# Mutating a nanobody against a SnoaL-like domain-containing protein

The target, a SnoaL-like domain-containing protein: MTLNTPKTWDELPPTITTYLTAHEAKDAATAITVFAPDAVVTDEGHTYRGHDSISDWLCNAASEFSFTTEFVGATTPEAGGVDVVQHLEGDFPGGTADLHFRFTLDGALITRLVIEP

The starting nanobody, numbered sequentially along its chain: QVQLVESGGGLVQAGGSLRLSCAVSGRTSSVLAVGWFRQAPGKEREFVATILWSDGGTLYADSVKGRFTISRDTAKNMVFLQMNSLKIEDTALYYCAVMRYFSYRYYSRESRYDYWGQGTQVTVSS

Predicted starting complex, target first:
Amino acid sequence: MTLNTPKTWDELPPTITTYLTAHEAKDAATAITVFAPDAVVTDEGHTYRGHDSISDWLCNAASEFSFTTEFVGATTPEAGGVDVVQHLEGDFPGGTADLHFRFTLDGALITRLVIEP
Amino acid sequence: QVQLVESGGGLVQAGGSLRLSCAVSGRTSSVLAVGWFRQAPGKEREFVATILWSDGGTLYADSVKGRFTISRDTAKNMVFLQMNSLKIEDTALYYCAVMRYFSYRYYSRESRYDYWGQGTQVTVSS
């Protein structure tokens, strides 16, 4: 089986680091700029299509909880895209989680993002 | 899908205790968390407590913290809400509900819960 290519933070496309940084800072205005107009986000089992829906999702991305986020690593699957793993620790139920942020890009824009454990 | 049946409600004096049960059946492999909500007459339904199925991590509303304890028995597919030191303000219809998808953001929003029981009435008298 072919292994995914590992990437460090500095090797990630600027589109992805812009998104991750903006999302952590709760900066929806910056975060929306890296999404294609017809992009699709799937998070927590719900799907958000297009800028209006994604913008609403970004504005409601605030959490009931305090937590830290740590970049664990990233891989690039053979089919393209980028899979970023971040480790969360906080006062949400369970206390810790590793989340996959699976990006599909077209040029400098995100066309698809799936967030899941 | 997933079916939920609450039981254990009733009439109790202020300061007393009740224990609610929620029987979970159906596609239980899709259950991530089970929560309790309550709705008093004329009010919106509000979050009470939730418990993760996998490791038992919990969250409580501030209004019940220290008085209510949520627990689960995964072998029997049961969730329990032990309610102590009951107040008149705890009077409500109590619902259990299932969350299927992981969240690090919201457990207190009813929109995060996909399946709901019919509710069991708790009435606290002075």

Nothing was measured in a lab: every structure and outcome here is a computational prediction.

## Step 1: D55Y, L59Y, R105W

The D55Y, L59Y, R105W variant was predicted to be far less able to bind. The binder's Arg105 had formed salt bridges with target Asp43 and Glu44, while its Leu59 lay against target Phe65 and its Asp55 grazed target Gly94. Tryptophan cannot replace those charge pairs, but the variant could not be placed reliably, and no single mutation could be blamed. The starting design remained the template, the best so far.

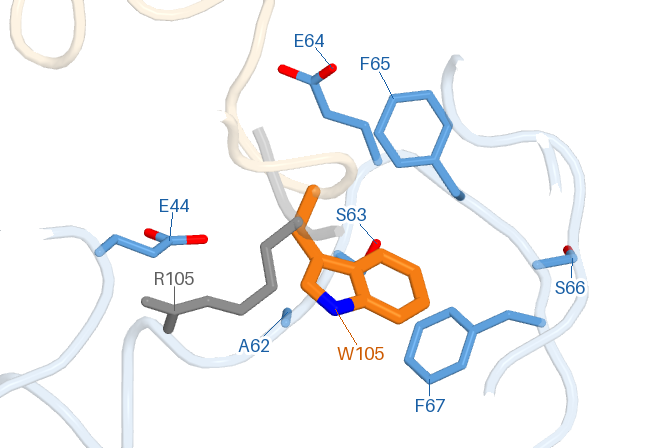
R105W laid onto the template's pose near target Glu44, Ser63 and Glu64, with the old side chain gray, the new one orange and target residues blue. Each close-up shows one of several predicted models, with close polar atoms joined by dashes; the text counts only contacts that most of the models share.

## Step 2: F102P, Y106P, R112Y

Together, F102P, Y106P and R112Y greatly hindered modelled binding. In the template's CDR3 loop, Phe102 had rested on target Phe92, Ala97, Leu99 and Pro117, Tyr106 on target Ala62 and Glu64, and Arg112 had paired with target Glu44. No dependable complex emerged, perhaps because two prolines distorted the loop.

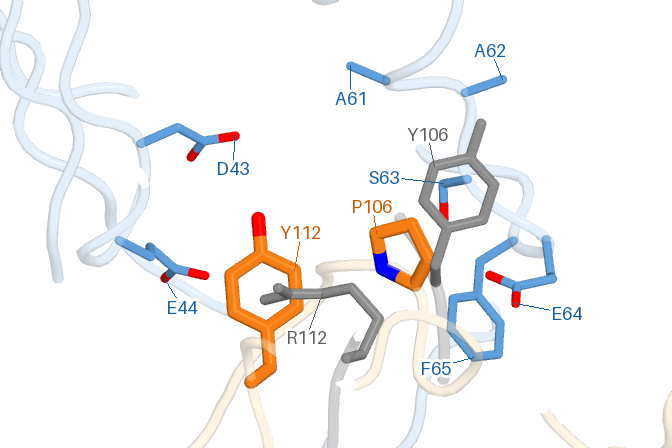
Y106P and R112Y near target Glu44, Ala62 and Glu64.

## Step 3: G57L, L59F, Y107L

With G57L, L59F and Y107L, the complex was expected to form less readily. Binder position 57 lost its faint contact with target Pro93 and Gly94, while positions 59 and 107 kept their partners. The binder's Tyr104 gained a hydrogen bond to target Asp43, but its Arg105 lost the salt bridge to target Glu44, possibly a poor trade.

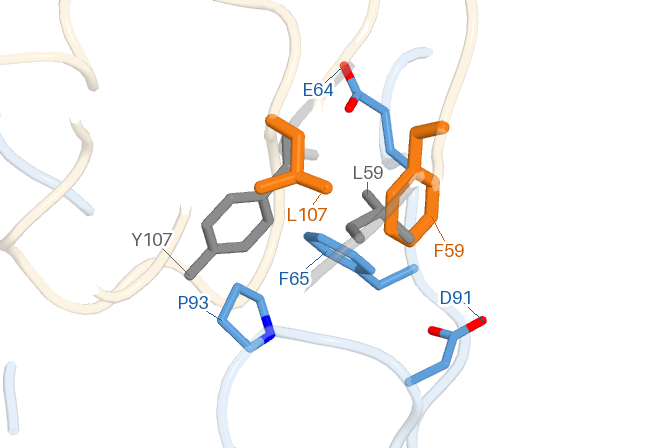
Y107L and L59F beside target Glu64, Phe65 and Pro93.

## Step 4: L59Y

Following L59Y alone, predicted binding was sharply reduced. Leucine at this CDR2 position had lain against target Phe65; tyrosine left no trustworthy pose. Phenylalanine had kept that contact in step 3, so the added hydroxyl may have been hard to accommodate. This mutation could have sufficed for the loss in step 1.

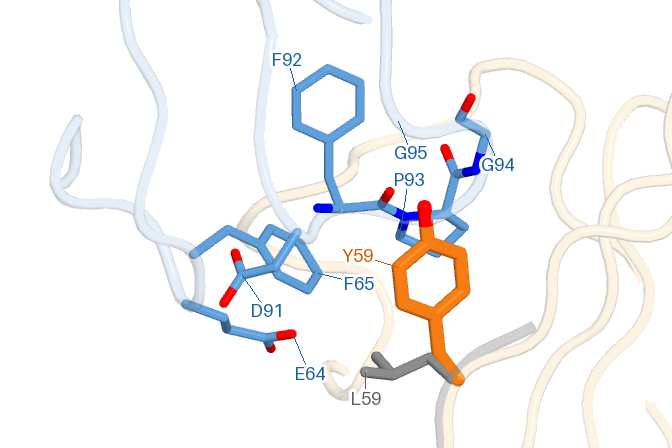
L59Y laid onto the template's pose near target Phe65 and Pro93.

## Step 5: L52N, Y107W, S108R

For L52N, Y107W and S108R, computed affinity went up, and the variant became the template. The binder's Arg108 replaced serine's side-chain hydrogen bond to target Glu64 with a salt bridge. Its Trp107 kept tyrosine's contacts, offering a broader ring to target Phe65 and Pro93, while its Asn52 gave up leucine's contact with that proline. Both the charge pair and the larger ring may have helped.

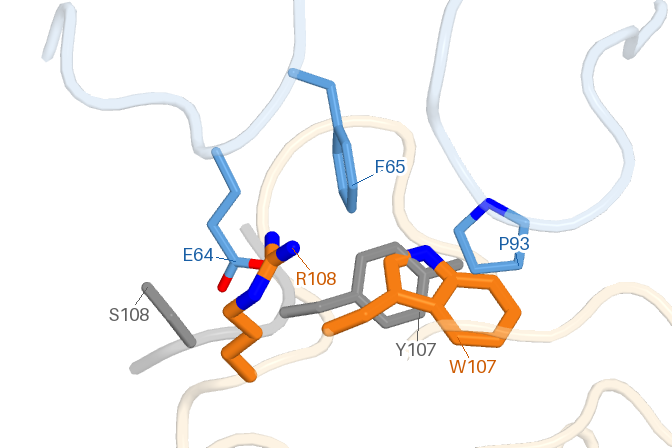
Y107W and S108R beside target Glu64, Phe65 and Pro93.

## Step 6: R108H, R109F

Checked in silico, R108H with R109F looked like a major downgrade. The binder's Arg108 had paired with target Glu64, which its Arg109 only brushed. The variant found no convincing placement, plausibly because it shed positive charge beside that acid.

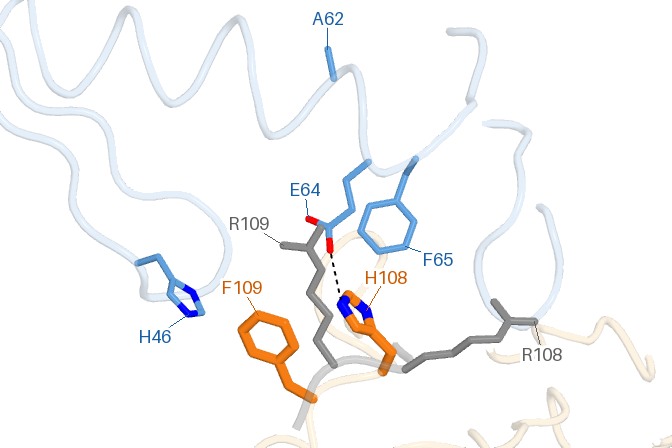
R108H and R109F near target His46 and Glu64.

## Step 7: R105Y

R105Y was predicted to leave the nanobody much less able to bind. The binder's Arg105 had bridged target Asp43 and Glu44 and leaned on target Ser63. With tyrosine the pose became uncertain, suggesting that this acidic patch needed a positive partner.

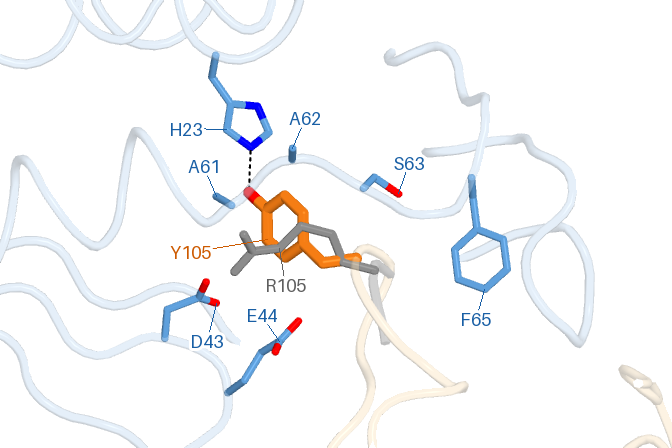
R105Y near target Asp43, Glu44 and Ser63.

## Step 8: S103N, Y106E

S103N with Y106E strongly hindered computed binding. Binder position 103 switched its hydrogen bond from target Glu44 to Asp43, and position 106 lost its hydrogen bond to target Ala62 and most of its packing. The binder's Arg105 also lost its salt bridge to target Glu44. Repulsion between the new glutamate and target Glu64 may have added to the cost.

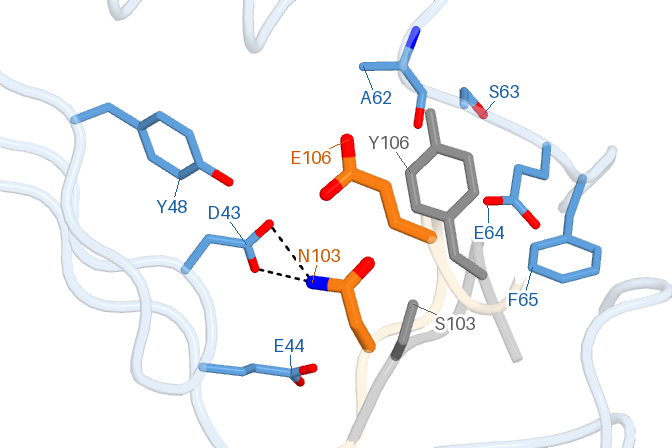
Y106E and S103N near target Asp43, Glu44, Ala62 and Glu64.

## Step 9: W107Y

After the reversion W107Y, the complex was expected to form less readily. Both residues made a backbone hydrogen bond to target Glu64 and lay against target Phe65 and Pro93. With its partners unchanged, tryptophan's advantage probably came from covering that nonpolar surface more fully.

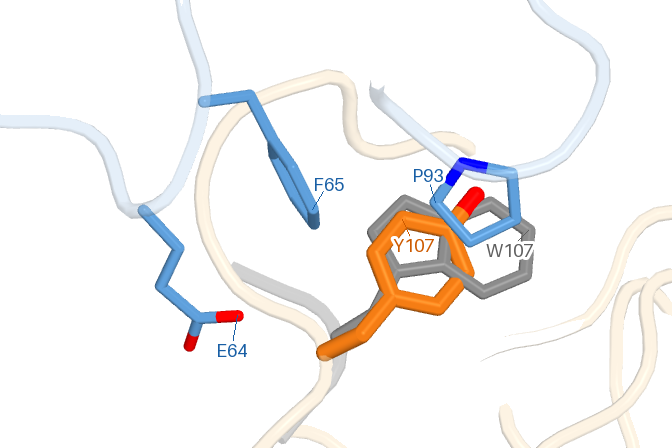
W107Y beside target Glu64, Phe65 and Pro93.

## Step 10: L59R

Following L59R, modelled binding fell steeply. The binder's Leu59 had touched both Phe65 and Pro93 of the target, and arginine yielded no reliable complex. Taken with L59Y, this suggested a site unsuited to larger, more polar side chains.

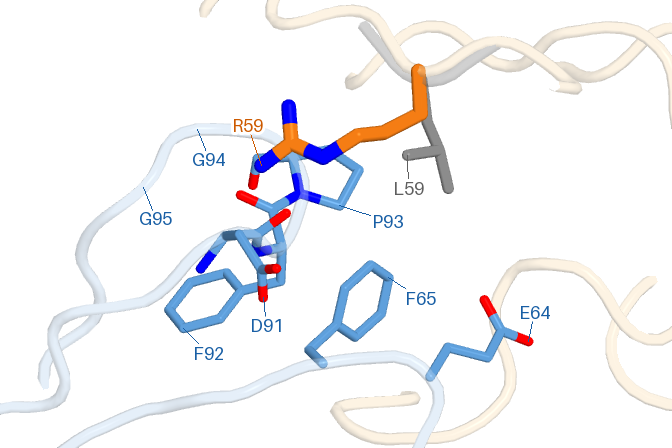
L59R laid onto the template's pose near target Phe65 and Pro93.

## Step 11: L32N

With L32N, predicted affinity rose, giving a new template. Neither residue at this CDR1 position held a lasting contact with the target, so the effect was presumably indirect. The binder's Asn52 gained a hydrogen bond to the backbone of target Pro93, and its Tyr104 settled against target Asp43 and Phe92, although its Tyr106 lost the hydrogen bond to target Ala62.

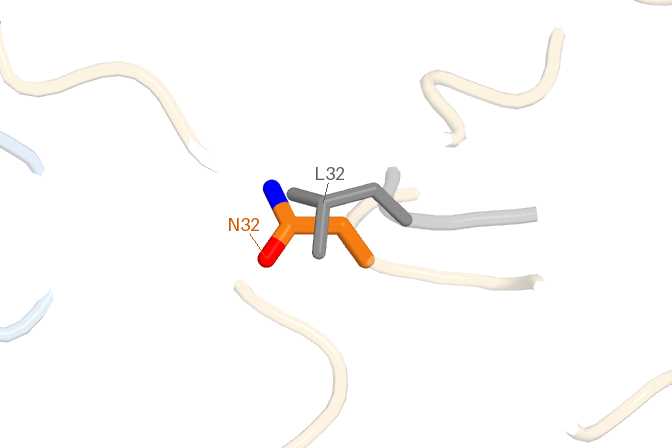
L32N, with no target residue close enough to be drawn.

## Step 12: Y104F, Y106H

In silico, Y104F with Y106H looked like a large downgrade. The binder's Phe104 still met target Phe67, Leu88, Phe92 and Leu99, but lost tyrosine's hydrogen bonds to target Asp43 and Glu44. Its His106 traded packing on target Ala62 and Ser63 for a hydrogen bond to that alanine's backbone. The missing hydroxyl at 104 was a plausible cause, though it was never tested alone.

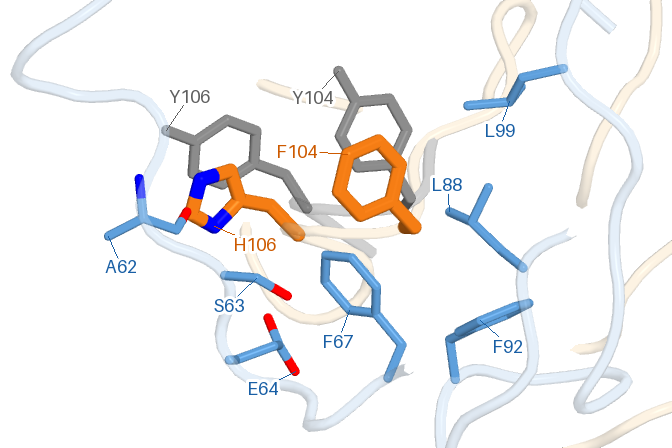
Y104F and Y106H among target Ala62, Phe67, Leu88, Phe92 and Leu99.

## Step 13: D55S, R100V, Y101N

The D55S, R100V, Y101N variant was predicted to be far less able to bind. The binder's Tyr101 had covered target Glu44 and Gly45, which the smaller asparagine did not, and its Arg105 lost the salt bridge to that glutamate. Binder position 55 still skimmed target Gly94, and position 100 had no stable contact either way. Losing the ring may have mattered, as may losing Arg100's charge.

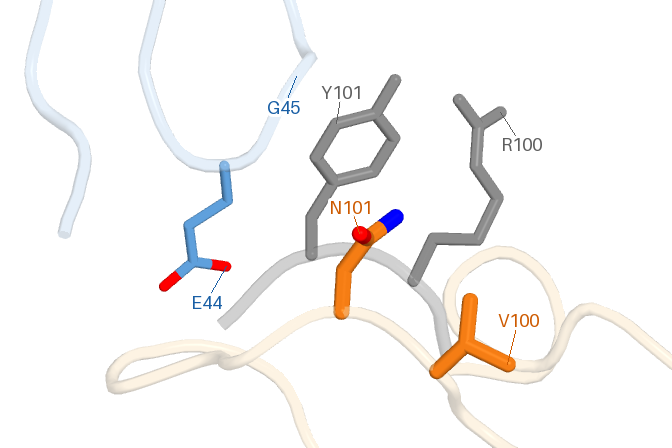
Y101N and R100V near target Glu44 and Gly45.

## Step 14: Y101E, Y106G, W107Y

Y101E, Y106G and W107Y together severely hindered predicted binding, leaving no credible pose. The binder lost the rings that had lain on target Glu44, Gly45, Ala62 and Ser63, and gained an acid where Glu44 could repel it. W107Y had already been unfavorable alone, so the costs probably accumulated.

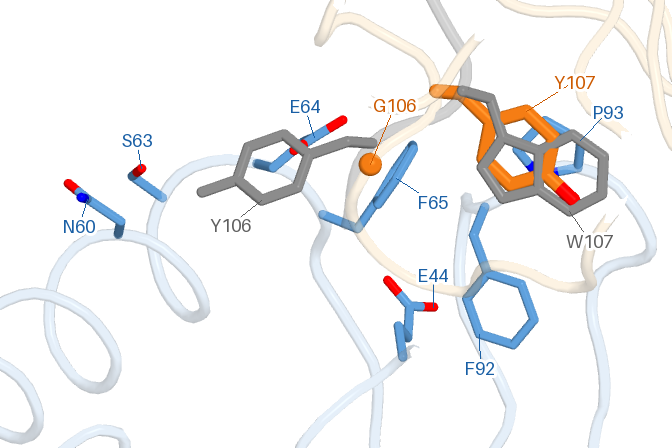
W107Y and Y106G near target Ser63, Phe65 and Pro93.

## Step 15: W107F

With W107F, the complex was expected to form much less readily. The binder's Trp107 had spanned target Phe65 and Pro93, whereas the phenylalanine variant could not be positioned with confidence. An aromatic ring alone seemed insufficient, though the contacts did not explain why phenylalanine cost more than tyrosine had.

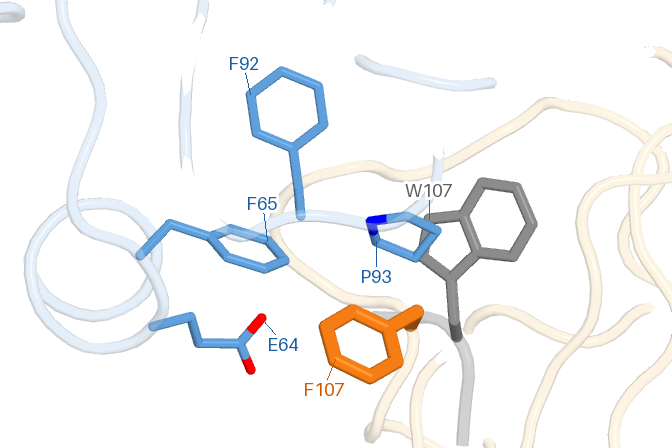
W107F beside target Phe65, Phe92 and Pro93.

## Step 16: D55S, R112Q

Following D55S and R112Q, predicted binding was enhanced, and both mutations were kept. The binder's Gln112 exchanged arginine's salt bridge with target Glu44 for hydrogen bonds to that residue's backbone and to target His46. Its Ser55 only grazed target Gly94, as aspartate had, and its Arg105 lost the salt bridge to target Asp43. Glutamine's amide may have suited this site better, but neither mutation was tried alone.

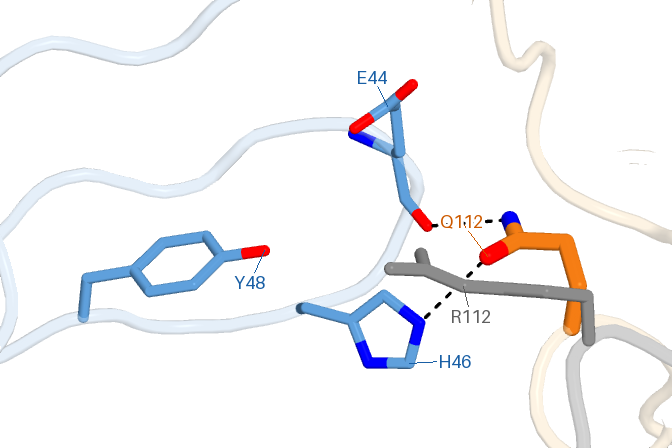
R112Q near target Glu44, His46 and Tyr48.

## The resulting design

The best design came from step 16. It carried L32N, L52N, D55S, Y107W, S108R and R112Q, had a confidently modelled interface, and was predicted to bind far better than the start.

Its sequence: QVQLVESGGGLVQAGGSLRLSCAVSGRTSSVNAVGWFRQAPGKEREFVATINWSSGGTLYADSVKGRFTISRDTAKNMVFLQMNSLKIEDTALYYCAVMRYFSYRYWRRESQYDYWGQGTQVTVSS

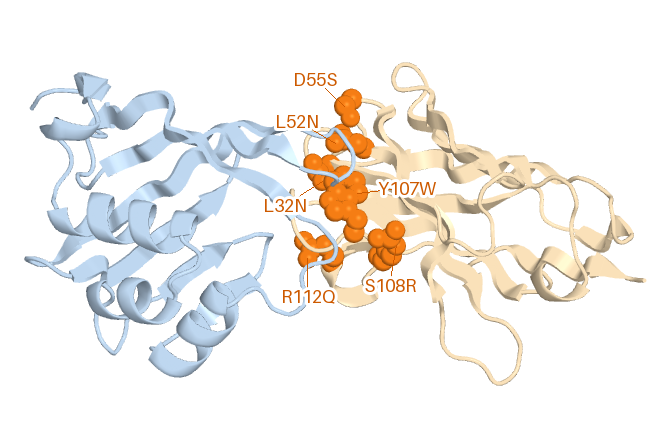
The whole final complex, with the target pale blue, the binder pale orange and side chains that differ from the start as orange spheres.

## What this target wants

The predictions favored an interface carried by CDR3, with aromatic side chains on the target's nonpolar surfaces. The binder's Phe102 and Tyr104 shared the patch around target Phe92 and Leu99, with the tyrosine also hydrogen bonding to target Asp43. Against target Phe65 and Pro93, single mutations supported a broad tryptophan at binder position 107 and a compact leucine at 59.

Near the target's acids, the favored binder placed Arg105 by Glu44 and Arg108 by Glu64. Neutral hydrogen bonders served at binder positions 103 and 112, and tyrosines supplied packing at 101 and 106. Of these, only Arg105 was tested alone. Away from the interface, asparagine was preferred to leucine at 32.

The predictions disfavored tyrosine or arginine at 59, a smaller ring at 107, and an aromatic residue at 105. On the weaker evidence of combined mutations, they also argued against prolines or glycine within CDR3's contact stretch, and against acids at 101 or 106, next to the target's own.